Shaping a minibinder against a class I SAM-dependent methyltransferase

A tryptophan on one of the target's helices marks this site, with a methionine, a proline-bearing loop and several acidic side chains in the neighbourhood. The target is a class I SAM-dependent methyltransferase from Bacillota, possibly a single domain of it. All structures and binding outcomes here are computed, not measured.

Target sequence: MNTEVIEKIVGCMASNNEMSDIQRIQTKHRIQLAKYWKIEEGKKILEVGCGQGDTTAVLAHFVGEKGMVHGIDIGSPSYGSPISLGDSAEFLKKSKLGKQIKIDFDTDLLSPHVDFPENSFDYIVLSHCSWYLKSHDELTAVLKKVKKWGKRLLFAEWDTQITEMEQYPHLLSILIQVQYEAYKMESDSNVRTLFTSKDFREIVKSAGWKILKETTIHSPDLQDGTWEVNKVLTDLNDELHELHHMPIKIRNLIQSEVKMLEETIKSKIIKPLSVYAFIAE

Starting binder, 89 residues: DQLMSFVAYFFYKHGRNPEDADRRQRRILEKLLREARRERRRDPDVFLTEAEIALLRRMLRNGVPLSAVLRLILRFARENRRRRRRRRR

Each candidate is compared with the working design, the best so far. Mutations are always in the binder, and the residues they contact are always the target's.

Q: Leu32 grazes the target's Thr234, and Leu70 rests on its Pro82. What does Leu32→Phe + Leu70→Phe do?

A: The candidate comes out behind in the prediction and is dropped. It cannot be placed confidently on the target, so no contacts explain the result.

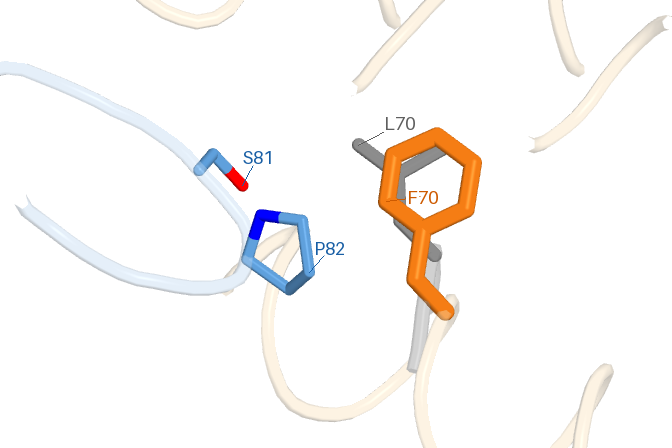
Leu70→Phe beside the target's Ser81 and Pro82, with the old side chain gray, the new one orange and target residues blue. Dashes in these pictures mark polar contacts in a single prediction; only those that persist from model to model count as bonds in the text.

Q: Tyr12, on the binder's first helix, lies against Met19, Ile22, Gln23 and Trp227 and hydrogen-bonds to the Met19 backbone. His14, in the following loop, touches Leu85 and bonds to Gln52 and Tyr79. How does Tyr12→Trp + His14→Pro fare?

A: It is expected to be a stronger binder and becomes the working design. Trp12 keeps the packing and now hydrogen-bonds to Gln23 and Asp54, while Pro14 gives up the histidine's bonds and meets Gly80. The larger ring may fill this partly polar pocket better, and proline may stiffen the loop.

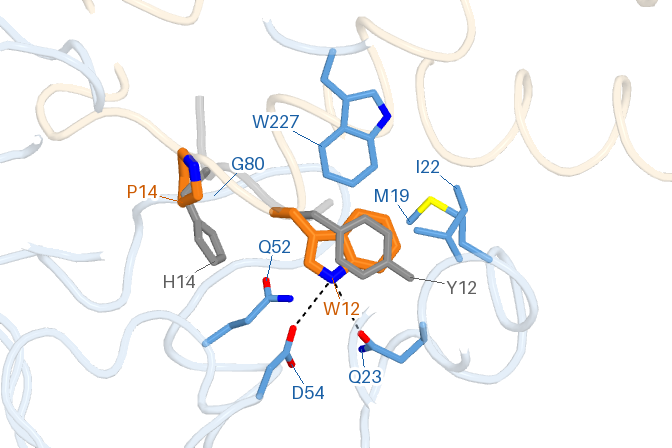
Tyr12→Trp + His14→Pro with the target's Met19, Gln23, Asp54, Gly80 and Trp227.

Q: Ala8, a helical turn before position 12, touches Trp227; Gly15 in the loop hardly reaches Tyr79 and Asp188. What follows from Ala8→Tyr + Gly15→Val?

A: This pair comes out ahead in the prediction and is carried forward. Tyr8 spans Met19, Ile22 and Trp227, and Val15 meets Asp188. Covering more nonpolar surface plausibly helps, though either mutation could be responsible.

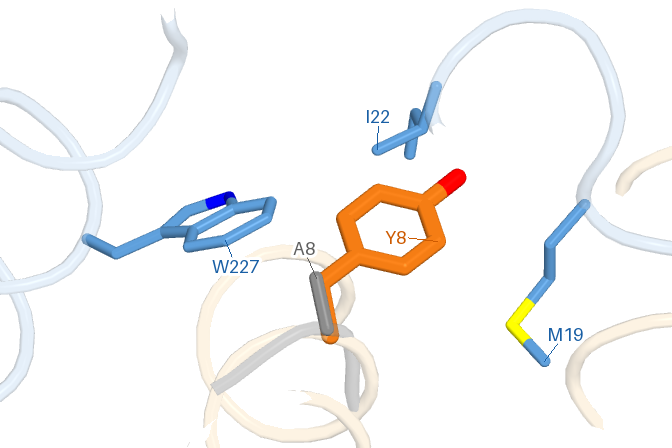
Ala8→Tyr with the target's Met19, Ile22 and Trp227.

Q: Arg27, on the second helix, forms salt bridges with Asp238 and Glu242. Leu74, on the fourth, touches Glu18 and Met19. What about Arg27→Gln + Leu74→Met?

A: A weaker binder is expected, so the working design stands. Met74 reaches Asn16, Met19 and Pro82, but Gln27 holds no lasting contact. Removing a positive charge from an acidic patch is the likely cost.

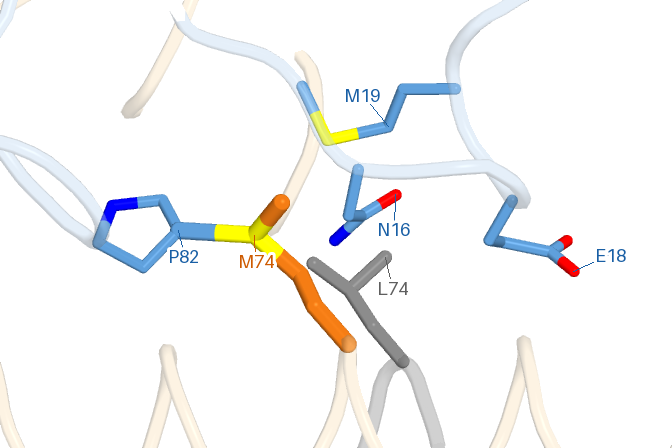
Leu74→Met with the target's Asn16, Glu18, Met19 and Pro82.

Q: Gln2 touches Asn230, the loop residue Lys13 contacts Asn190 and pairs with Asp224, and Arg78 skims the target's Asn17 and Glu18. Where does Gln2→Asn + Lys13→Trp + Arg78→Ala land?

A: It lands behind in the prediction and is set aside. Asn2 scarcely reaches Asn230, and Ala78 touches Glu18. Trp13 keeps Asn190 but offers Asp224 a neutral hydrogen bond, probably a poor substitute for the salt bridge.

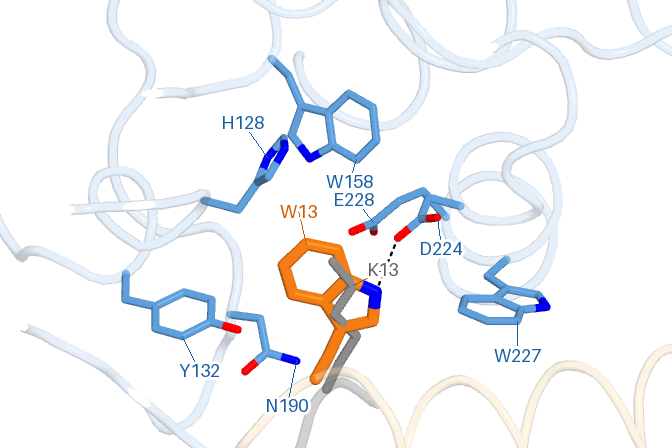
Lys13→Trp with the target's Asn190, Asp224 and Trp227.

Q: Phe11, on the first helix, sits among Met19, Gln52, Ser81, Pro82 and Ile83, and Lys13 pairs with Asp224. How does Phe11→Trp + Lys13→Leu compare?

A: It is expected to bind more weakly and is not kept. Trp11 extends to Ala14 and Ser15, while Leu13 retains Asn190 and loses Asp224. The missing charge is again a suspect, leaving tryptophan's own effect unclear.

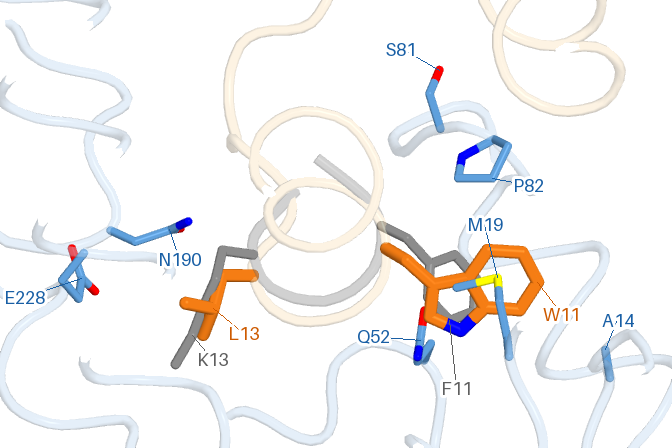
Phe11→Trp + Lys13→Leu with the target's Ala14, Met19, Pro82 and Asn190.

Q: Tyr9, on the first helix, lies along Trp227, Glu228 and Lys231, hydrogen-bonding to the glutamate. With Lys13 still paired to Asp224, what comes of Tyr9→Arg + Lys13→Gln?

A: The prediction puts it behind, and it is discarded. Arg9 loses the Glu228 bond and brings positive charge near Lys231, and Gln13 touches only Asn190. Both changes seem to worsen the electrostatic match.

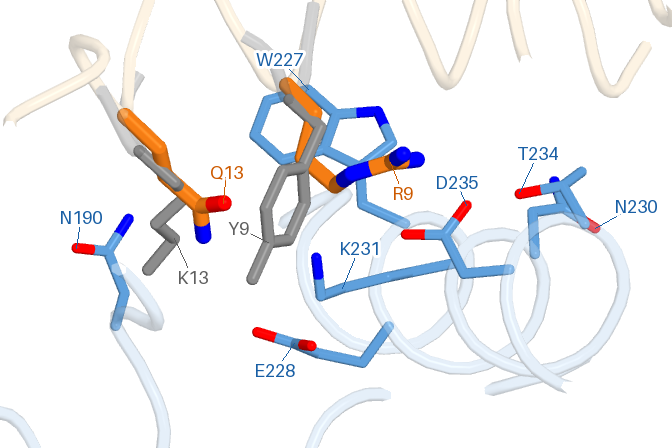
Tyr9→Arg + Lys13→Gln with the target's Asn190, Trp227, Glu228 and Lys231.

Q: Phe10 leans on Ser81, Phe11 sits between Met19 and the Pro82 loop, and Lys31, on the second helix, brushes Thr234 and Asp238. What is the effect of Phe10→Ser + Phe11→Tyr + Lys31→Arg?

A: The candidate comes out far ahead in the prediction and takes over as the working design. Tyr11 keeps most of the ring's packing and adds a hydrogen bond to Ser88. Arg31 bonds to the Thr234 backbone and pairs with Asp238, while Ser10 makes little contact. The new polar links probably matter, but their shares cannot be separated.

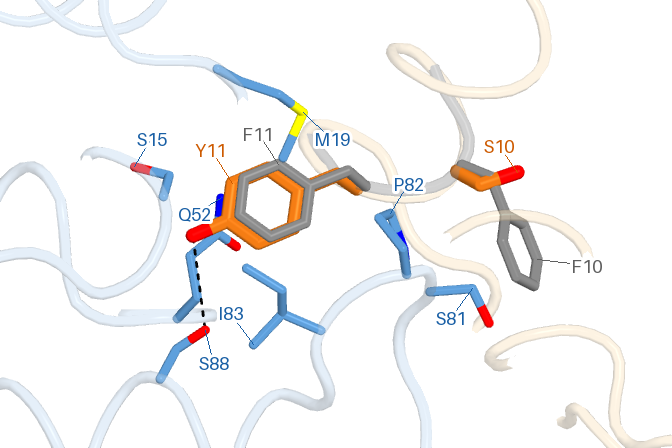
Phe11→Tyr + Phe10→Ser with the target's Met19, Ser81, Pro82 and Ser88.

Q: The binder's Asn17, in the loop, barely reaches Asp188, and its Arg78 skims the target's Asn17 and Glu18. What happens with Asn17→Pro + Arg78→Tyr?

A: Binding is expected to weaken, and neither mutation stays. Pro17 meets Tyr79 and Tyr78 settles on the target's Asn17 and Glu18, but the binder's Tyr8, Tyr11 and Arg16 each lose some packing. Gains at the rim may have disturbed the centre.

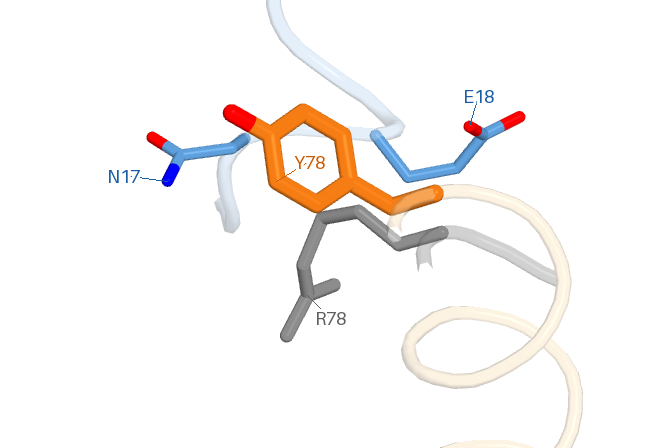
Arg78→Tyr with the target's Asn17 and Glu18.

Q: Tyr9 now touches Asn190 as well as Trp227, Glu228 and Lys231, and the binder's Asn17 remains at the fringe of Asp188. How does Tyr9→Arg + Asn17→Pro perform?

A: It falls far behind in the prediction and is dropped. No reliable bound arrangement emerges. Repulsion between Arg9 and the target's Lys231 is a possibility suggested by the earlier arginine candidate, but no contacts confirm it here.

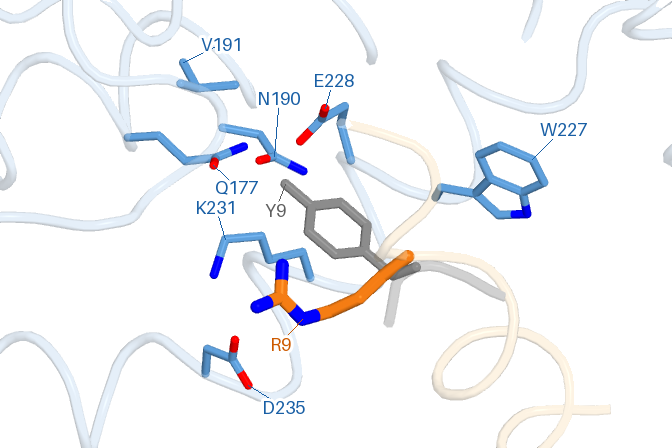
Tyr9→Arg with the target's Asn190, Trp227, Glu228 and Lys231.

Q: Tyr9 hydrogen-bonds to Glu228. Trp12 contacts Met19, Ile22, Gln23, Gln26 and Trp227 and bonds to Asp54. What does Tyr9→Trp + Trp12→Leu give?

A: It gives what is expected to be a weaker binder, so the working design holds. Trp9 preserves the packing without the Glu228 bond. Leu12 loses Ile22, Gln26 and Asp54, suggesting that it underfills the pocket; it also has no side-chain hydrogen-bond donor.

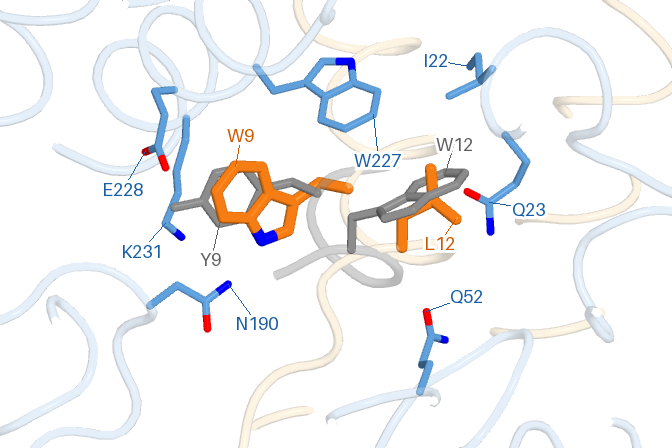
Trp12→Leu + Tyr9→Trp with the target's Ile22, Gln23, Trp227 and Glu228.

Q: Trp12 occupies that pocket beside Asp54, and Leu74 rests on Met19 and Pro82. How does Trp12→Arg + Leu74→Met turn out?

A: A much weaker binder is expected, and it is left behind. Arg12 forms a salt bridge with Asp54 but sits near the target's Arg30 and loses Ile22 and Gln26. Met74 trades Pro82 for Glu18. The new ion pair apparently cannot offset the repulsion and lost packing.

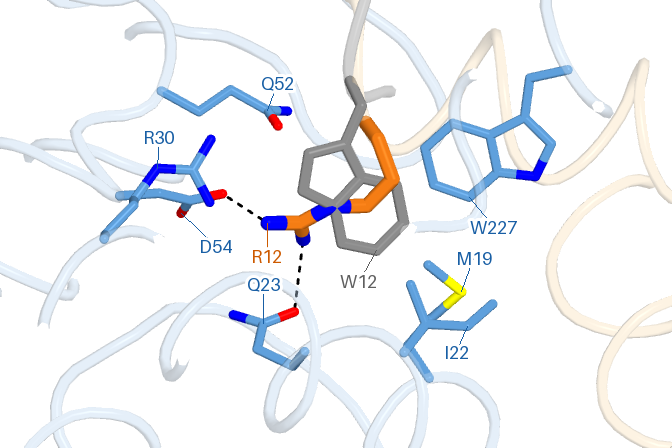
Trp12→Arg with the target's Met19, Gln23, Arg30, Asp54 and Trp227.

Q: Tyr11 lies between Met19 and Pro82 and bonds to Ser88, while Leu70 covers Ser81 and Pro82. What results from Tyr11→Phe + Leu70→Ala?

A: This candidate is far behind in the prediction and goes no further. Its position on the target is uncertain, so contacts offer no explanation. Earlier designs bound in the model with Phe11, so the smaller residue at 70, or the combination, may be responsible.

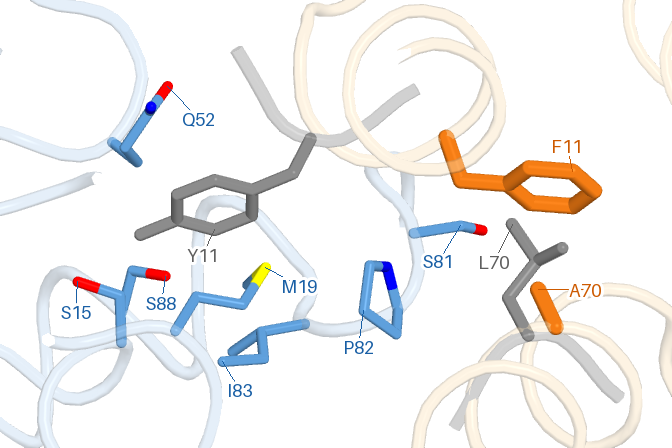
Tyr11→Phe + Leu70→Ala laid onto the working design's pose, with the target's Met19, Ser81, Pro82 and Ser88.

Q: Trp12 reaches from Trp227 to Asp54, and Ile28, on the second helix, touches Asp235. Where does Trp12→Leu + Ile28→Asn stand?

A: It comes out behind in the prediction and is not adopted. Asn28 touches Thr234 and bonds to Asp235, but Leu12 keeps only Met19 and Trp227. As in the other Leu12 candidate, the binder's Tyr11 loses Ser15, Gln52 and Ser81, hinting that Trp12 helps seat its neighbour.

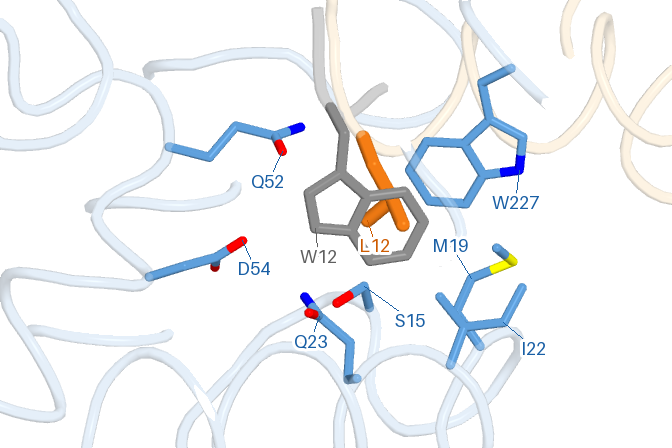
Trp12→Leu with the target's Met19, Ile22, Asp54 and Trp227.

Q: Ile28 touches Asp235, Val46 lies in a loop with no lasting target contact, and Leu70 covers Ser81 and Pro82. What does Ile28→Arg + Val46→Tyr + Leu70→His change?

A: It comes out about level in the prediction, and the working design is retained. Arg28 pairs with Asp235, Asp238 and Glu239 but approaches Lys231, and the binder's Arg24 loses Glu239. His70 keeps the packing and bonds to Ser81; Tyr46 stays uninvolved. Gains and losses may cancel.

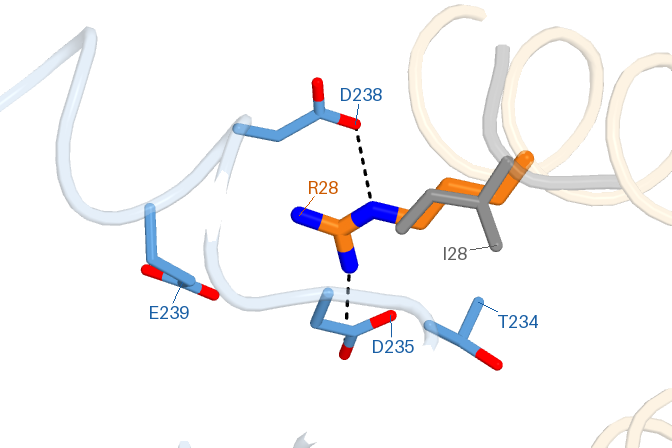
Ile28→Arg with the target's Thr234, Asp235, Asp238 and Glu239.

The best design overall carries Ala8→Tyr + Phe10→Ser + Phe11→Tyr + Tyr12→Trp + His14→Pro + Gly15→Val + Lys31→Arg. It comes out far ahead of the start in the prediction, with a confidently modelled interface.

Final binder: DQLMSFVYYSYWKPVRNPEDADRRQRRILERLLREARRERRRDPDVFLTEAEIALLRRMLRNGVPLSAVLRLILRFARENRRRRRRRRR

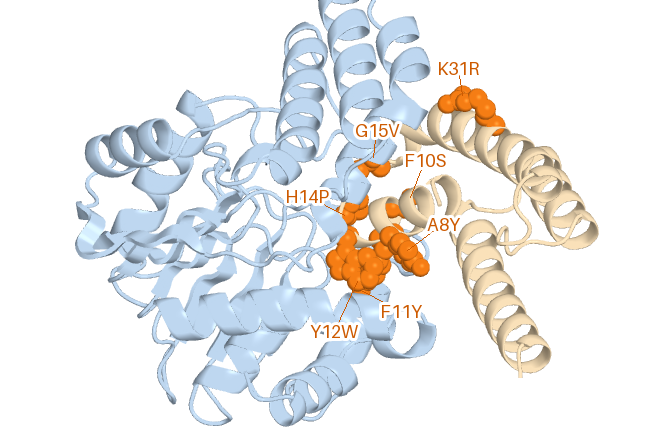
The final complex, with the target pale blue, the binder pale orange and side chains that differ from the start as orange spheres.

Although no mutation was tested alone, the predictions favor an aromatic first helix on the binder: Tyr8 and Trp12 across the target's Met19, Ile22 and Trp227, with hydrogen bonds from Trp12 to Asp54, Tyr9 to Glu228 and Tyr11 to Ser88. They favor positive charges around this core, with the binder's Lys13 facing Asp224 and its Arg27 and Arg31 facing the acidic helix at Asp238. Leucines at binder positions 70 and 74 cover the target's Pro82, and histidine appears tolerable at 70.

The predictions argue against shrinking position 12, neutralizing 13 or 27, and using phenylalanine or alanine at 70. They also disfavor arginine at 9 or 12, where it meets the target's own positive charges, Lys231 and Arg30.